# Variants of a nanobody against a GIY-YIG domain protein

The target is a GIY-YIG catalytic domain-containing protein from Actinomycetes.

Target sequence: MTPGKLASLAAYAGDWLRNDGPAGPLPFGPKATFSAVKAVYVVCGWSGRVLYVGSTTVGVTTRFAQHARDVRKTIDWTTAYVIPLKDDTPVRAVRRIEGRIGLAMGPERNKALPRITVAR

Starting nanobody, numbered sequentially along the chain: EVQLVESGGGLVQPGRSLTLSCAASGFITSDDPMGWYRQAPGKQRELVAAIRGGSNKYADSVKGRFTISRDNAKNSIYLQMNSLRPEDTALYYCAADVTRYGSSWLYWGQGTQVTVSS

All structures and binding changes described here are computed by a model, not measured.

## CDR3 and the edge of CDR2

The first variant carries Gly102Ser, at a CDR3 glycine that only grazes target Leu113 and Pro114. Compared with the reference (the best design so far, here the starting nanobody), it shows a large loss of predicted affinity. The model finds no reliable binding pose, possibly because the loop needs a backbone conformation that glycine adopts most easily.

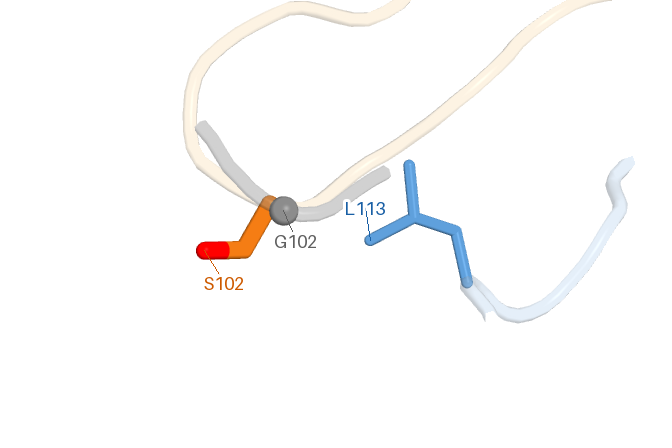
Gly102Ser near target Leu113, with the old side chain in gray, the new one in orange and the target in blue. These views use one predicted model apiece and draw its polar contacts as dashes; a bond that most other predictions lack is treated as absent in the text.

Ser104Glu changes a CDR3 serine whose backbone hydrogen-bonds to the backbone of target Pro114 and Ile116. Set against the reference, its computed affinity comes out far behind. The variant cannot be placed with confidence, and repulsion between the glutamate and nearby target Asp76 is one plausible cause.

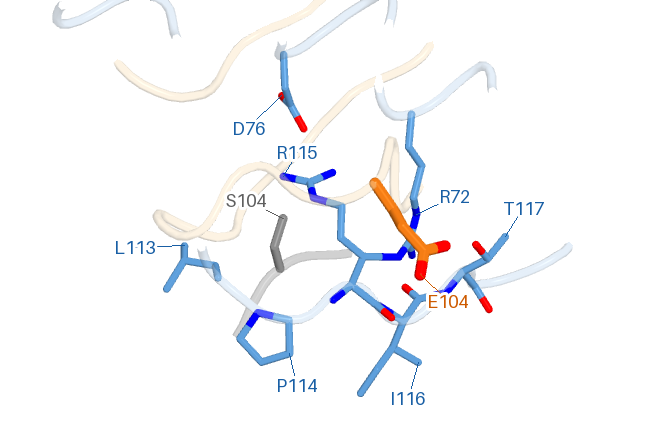
Ser104Glu among target Arg72, Asp76, Pro114, Arg115 and Ile116.

The next variant combines Asp97Lys, Ser103Gln, Ser104Thr and Leu106Val in CDR3. In the reference, Asp97 forms a salt bridge with target Arg115 but lies near the like charge of target Asp76. Ser103 brushes target Pro114, Ser104 makes its backbone bonds, and Leu106 rests against target Arg72. Predicted binding strength seems about level with the reference, and the changes are not kept.

The pose is different, however. Lys97 contacts target Trp46 and Thr78 and bonds to the Trp77 backbone, while Val106 also meets target Trp46. Thr104 makes only light contacts, and Gln103 has no steady partner. The new contacts may roughly offset those lost.

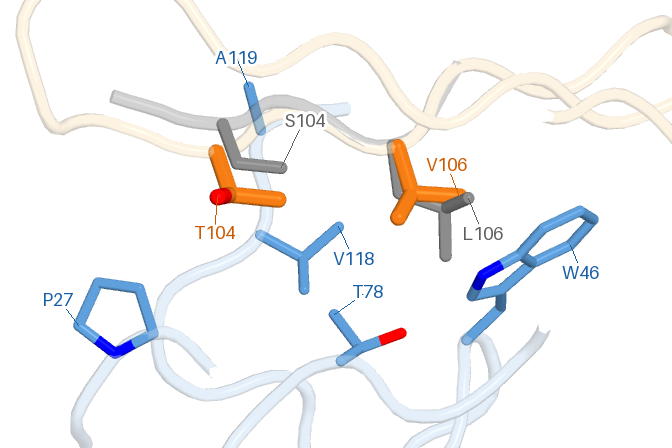
Leu106Val and Ser104Thr with target Pro27, Trp46, Thr78, Val118 and Ala119.

Ser55Gly removes a CDR2 side chain that lies against target Trp46. With this change, the binder is expected to bind much less tightly. No dependable pose emerges, which could reflect the lost contact or a more flexible loop.

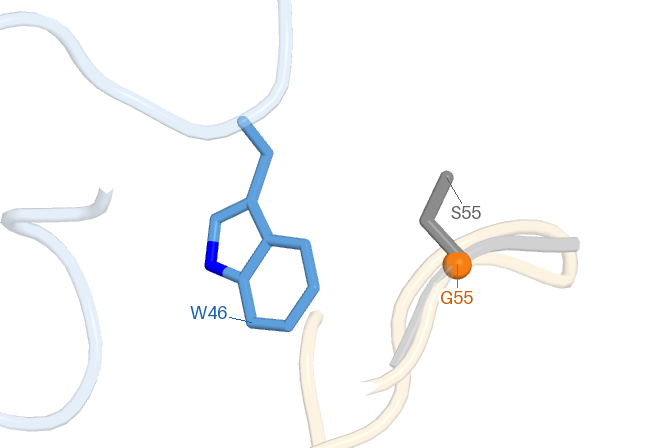
Ser55Gly beside target Trp46.

## CDR3 between the target helix and strand

Trp105Asp replaces a CDR3 tryptophan that lies on Ile116 and Val118, along a target strand. Put simply, the change is predicted to make the binder stick more tightly, and this variant becomes the reference. Asp105 has no steady target contact in this structure, so its own contacts do not explain the gain. Its neighbors change partners, which suggests that the loop settles differently without the bulky ring.

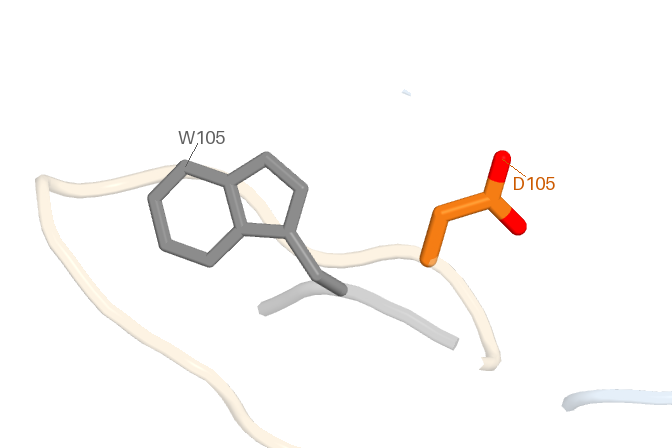
Trp105Asp, with no target residue close enough to be drawn.

On this background, Asn56Thr in CDR2 is combined with Asp97Leu, Ser104Arg and Leu106Tyr. In the reference, Asn56 grazes target Trp46, and Asp97 now pairs with target Arg72 while staying near target Asp76. Ser104 lightly touches target Arg72, and Leu106 contacts target Arg72 and Ile75. In comparison, the variant shows a gain in predicted affinity and becomes the reference, with all four changes carried forward.

Leu97 sits against target Ile75, Asp76 and Pro114. Arg104 forms a salt bridge with target Asp76, contacts Pro114 and pairs backbone to backbone with Arg115. Tyr106 covers Val71, Arg72 and Ile75 of the target helix, and its backbone bonds to that of target Arg115 and Thr117. Thr56 remains marginal. Binder Leu4, Gln44 and Arg45 gain contacts with target Ala119, Arg69 and Val71 respectively, while binder Lys57 loses its packing against target Ile75. Relief of charge repulsion and the new backbone pairing may both help, but no single change can be credited.

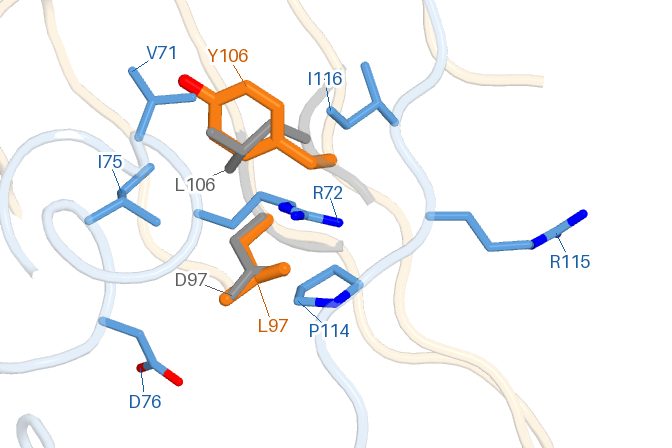
Leu106Tyr and Asp97Leu with target Val71, Arg72, Ile75, Asp76, Pro114 and Arg115.

Gly35Met, Leu97Asn, Asp105Tyr and Tyr106Trp are introduced together. Gly35 of CDR1 just reaches target Ile75, Leu97 and Tyr106 make the contacts described above, and Asp105 now forms a salt bridge with target Arg115. The variant's modelled affinity falls far behind that of the reference, and no reliable pose is found. Crowding near the helix, loss of a nonpolar contact and loss of the salt bridge are all possible causes.

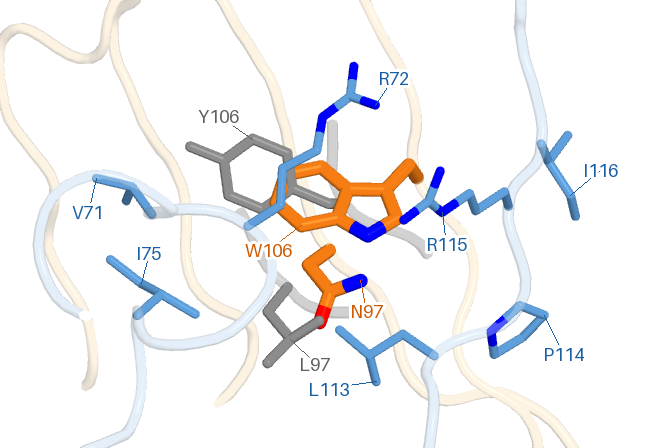
Tyr106Trp and Leu97Asn with target Val71, Arg72, Ile75, Pro114 and Arg115.

## The surface around target Trp46 and Ile75

Another variant carries Ala50Ser, Arg52Leu and Lys57His in CDR2, with Tyr107Lys in CDR3. The three original CDR2 residues all contact target Trp46. Lys57 also hydrogen-bonds to target Thr78 and to the backbone of target Thr74, Ile75 and Trp77, while Tyr107 lies on target Thr117 and Ala119. Predicted binding strength seems far lower than for the reference, and the pose is uncertain. Histidine probably cannot reproduce the bonds that the long, charged lysine makes at the end of the helix, although the other changes may contribute.

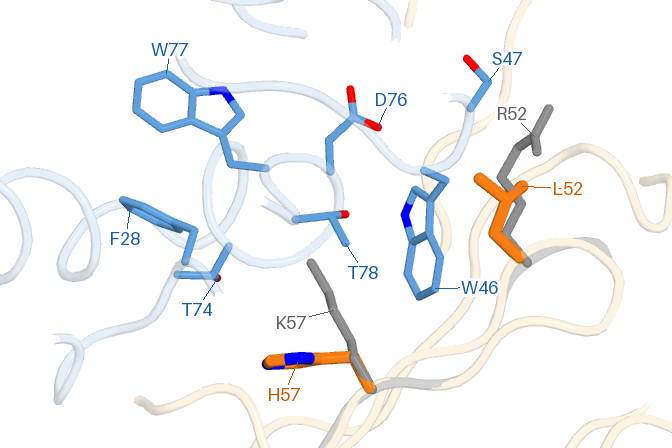
Lys57His and Arg52Leu with target Trp46, Ser47, Thr74, Trp77 and Thr78.

Gly35Glu is next combined with Lys57Phe, Leu97Phe and Tyr107Phe. Gly35 and Leu97 both border target Ile75, Lys57 bonds to the end of the helix, and Tyr107 contacts target Thr117 and Ala119. With these changes, the binder is expected to bind far less tightly. The model cannot settle on a complex. Phenylalanine cannot make the lysine's hydrogen bonds, and glutamate may bury a charge beside target Ile75, but these effects are not separated.

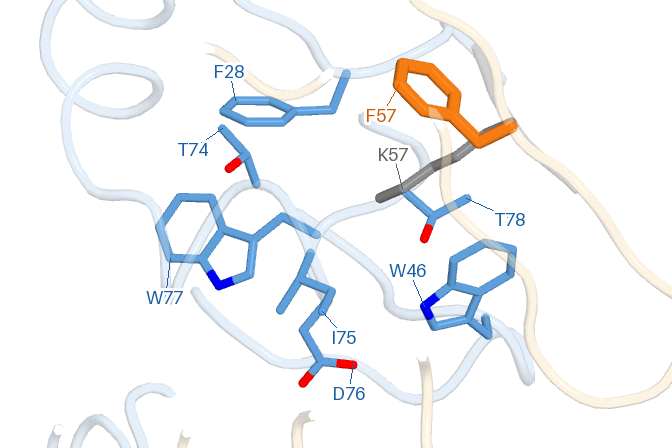
Lys57Phe with target Trp46, Thr74, Ile75, Trp77 and Thr78.

Leu97Tyr alone enlarges the side chain that meets target Ile75, Asp76 and Pro114. The change makes the binder stick less tightly in the prediction. Tyr97 touches the same residues, but the salt bridge from binder Arg104 to target Asp76 disappears. The larger ring may disturb the fit of its neighbors.

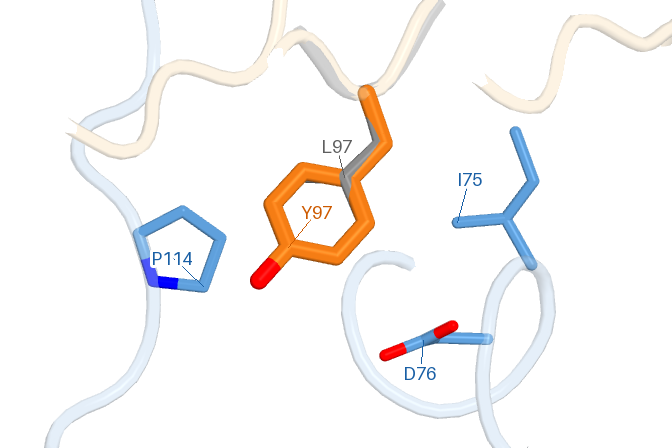
Leu97Tyr against target Ile75, Asp76 and Pro114.

Arg52Phe puts an aromatic ring in place of the CDR2 arginine that lies against target Trp46. Relative to the reference, this binder shows a large loss of computed affinity and has no trustworthy pose. Together with the earlier variant containing Arg52Leu, this suggests that hydrophobicity is not enough here. Arginine's reach, or the attraction of its positive charge to the tryptophan ring, may matter.

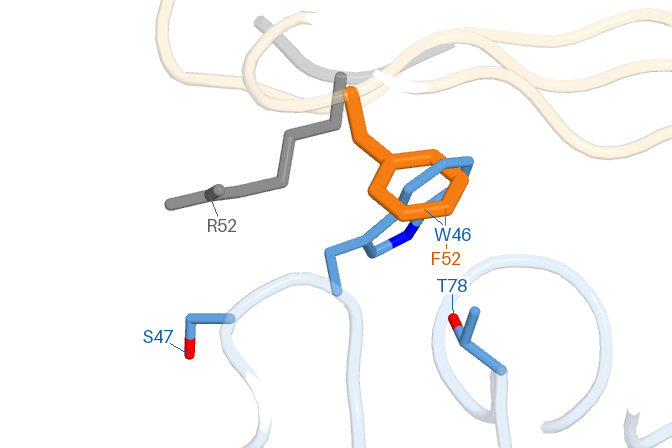
Arg52Phe with target Trp46, Ser47 and Thr78.

The next variant combines Lys57Leu, Leu97Val, Arg104Ser and Asp105Gly. The original residues supply, in order, the hydrogen bonds at the helix end, packing around target Ile75, and salt bridges with target Asp76 and Arg115. Set against the reference, predicted affinity comes out far behind. The binder adopts another pose, with Leu57 on target Arg72 and Ile75, Val97 on target Trp46 and Thr78, Ser104 on target Pro25, and Gly105 without a steady partner. Removing several polar anchors at once probably leaves too little to hold the earlier orientation.

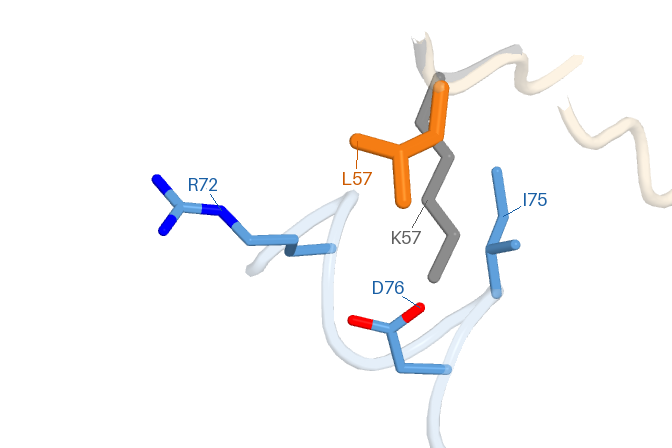
Lys57Leu with target Arg72, Ile75 and Asp76.

A related variant carries Lys57Leu, Arg104Ser, Asp105Ser and Tyr106Leu. It replaces the same three charged residues, along with the tyrosine that covers target Val71, Arg72 and Ile75. Modelled binding strength seems much lower than for the reference, and no convincing pose results. The shared loss of polar contacts is a likely reason, although this variant isolates none of its changes.

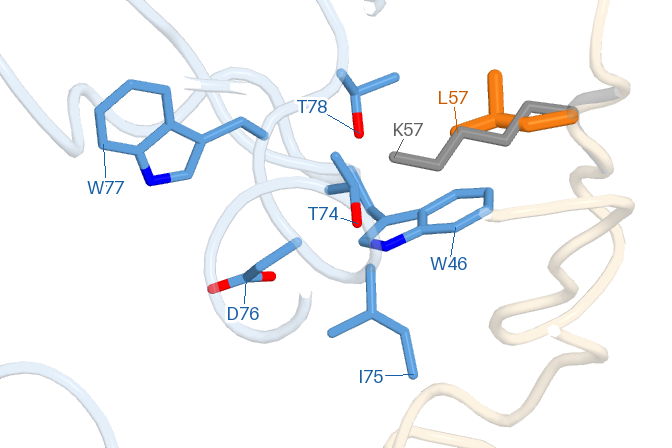
Lys57Leu with target Trp46, Thr74, Ile75, Asp76, Trp77 and Thr78.

Gly35Ile adds a branched side chain where the binder only skims target Ile75. With this change alone, the binder is expected to bind much less tightly, and its placement is unresolved. The variants containing methionine or glutamate here fare similarly, consistent with a site that has no room for a large side chain.

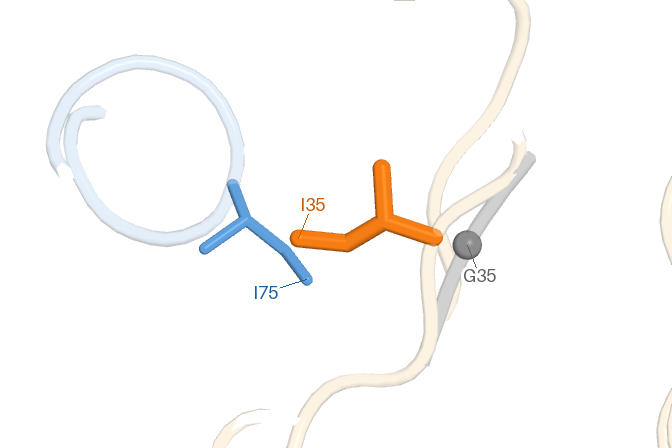
Gly35Ile beside target Ile75.

## CDR3 along target Pro114 to Ala119

Tyr107Val shortens the side chain that lies on target Thr117 and Ala119. Put simply, the binder is predicted to stick less tightly. Val107 only brushes those residues, and binder Leu4 loses its contact with target Ala119. Valine appears too short to cover this surface.

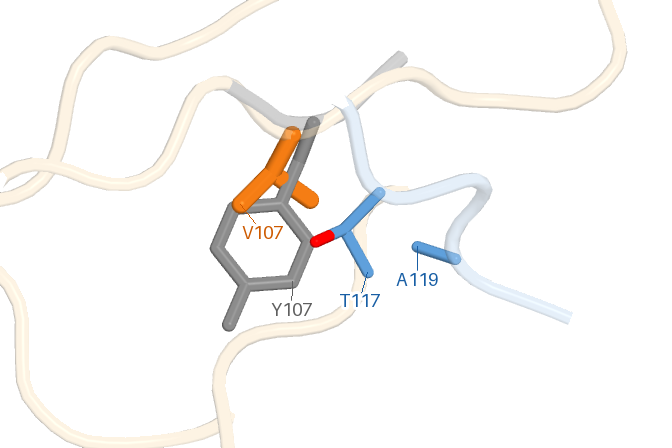
Tyr107Val with target Thr117 and Ala119.

Tyr106Leu, now made alone, restores the starting residue where tyrosine contacts target Val71, Arg72 and Ile75 and pairs with the backbone of target Arg115 and Thr117. Compared with the reference, this binder shows a gain in predicted affinity, and the change is carried forward. Leu106 keeps the backbone bonds but packs only against target Arg72. Binder Pro33 and Arg45 also lose their contacts with target Ile75 and Val71, respectively. The contacts therefore do not explain the gain, though the smaller side chain may fit with less strain.

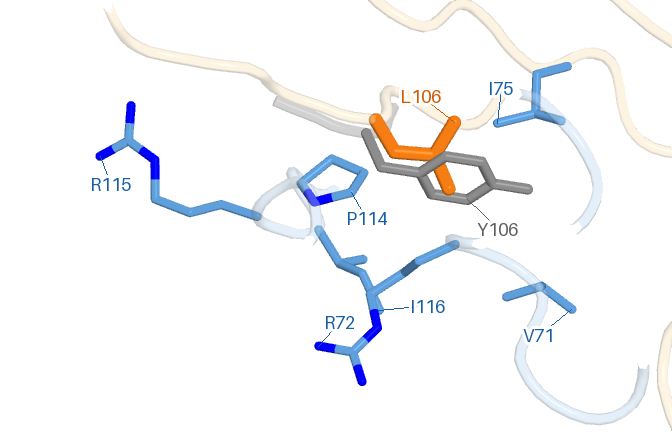
Tyr106Leu with target Val71, Arg72, Ile75, Pro114, Arg115 and Ile116.

Arg104Asn replaces the arginine that forms a salt bridge with target Asp76, contacts target Pro114 and bonds to the backbone of target Ala112 and Arg115. Its computed affinity comes out about even with the reference, so Arg104 stays. Asn104 keeps only the Pro114 contact and the backbone pairing with Arg115, while binder Arg45 regains target Val71. The salt bridge thus seems dispensable here, and its loss may not be the whole explanation for the Leu97Tyr result.

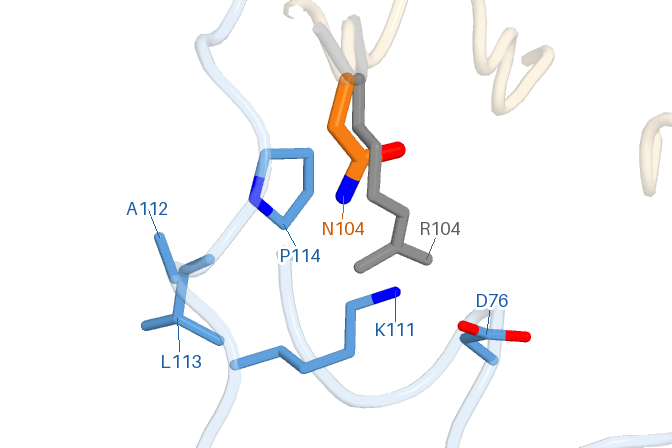
Arg104Asn with target Asp76, Lys111, Ala112, Leu113 and Pro114.

## The whole interface

The best design overall carries Asn56Thr, Asp97Leu, Ser104Arg and Trp105Asp. It is predicted to bind far better than the starting nanobody, and its interface is modelled with moderate confidence.

Final sequence: EVQLVESGGGLVQPGRSLTLSCAASGFITSDDPMGWYRQAPGKQRELVAAIRGGSTKYADSVKGRFTISRDNAKNSIYLQMNSLRPEDTALYYCAALVTRYGSRDLYWGQGTQVTVSS

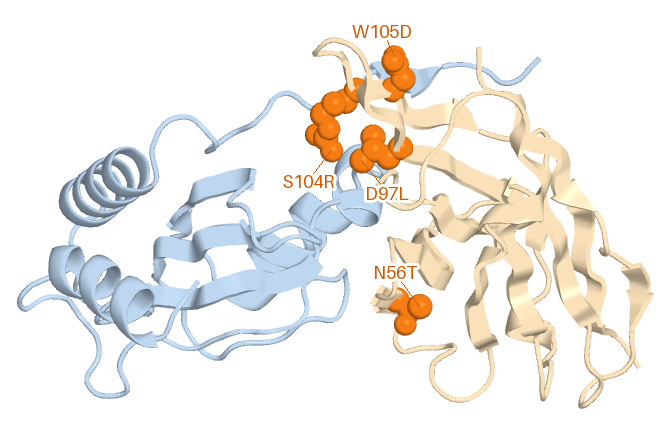
The final complex, with the target in pale blue, the binder in pale orange and the side chains that differ from the start as orange spheres.

The predictions favor a binder that engages target Trp46, the helix from Val71 to Asp76 and the strand around Arg115 together. Binder Pro33, Ala50, Arg52, Ser55 and Lys57 surround the tryptophan, and single changes support keeping arginine at 52 and serine at 55. Lysine at 57 appears well suited to bonding with the helix end, although it is only ever changed alongside other residues. Framework Tyr37, Leu47 and Trp108 also contact the helix, but no variant tests them.

In CDR3, the predictions favor backbone pairing with the target strand, medium-sized nonpolar leucines at 97 and 106, and tyrosine over valine at 107. Aspartate is preferred to tryptophan at 105, where it ultimately pairs with target Arg115. Position 104 accepts either arginine or asparagine, both of which keep the backbone bond.

The predictions argue against large side chains at binder position 35, serine in place of Gly102, glycine at 55, phenylalanine at 52, tyrosine at 97 and glutamate at 104 near target Asp76. They also disfavor the variants that strip the charged side chains from 57, 104 and 105 together.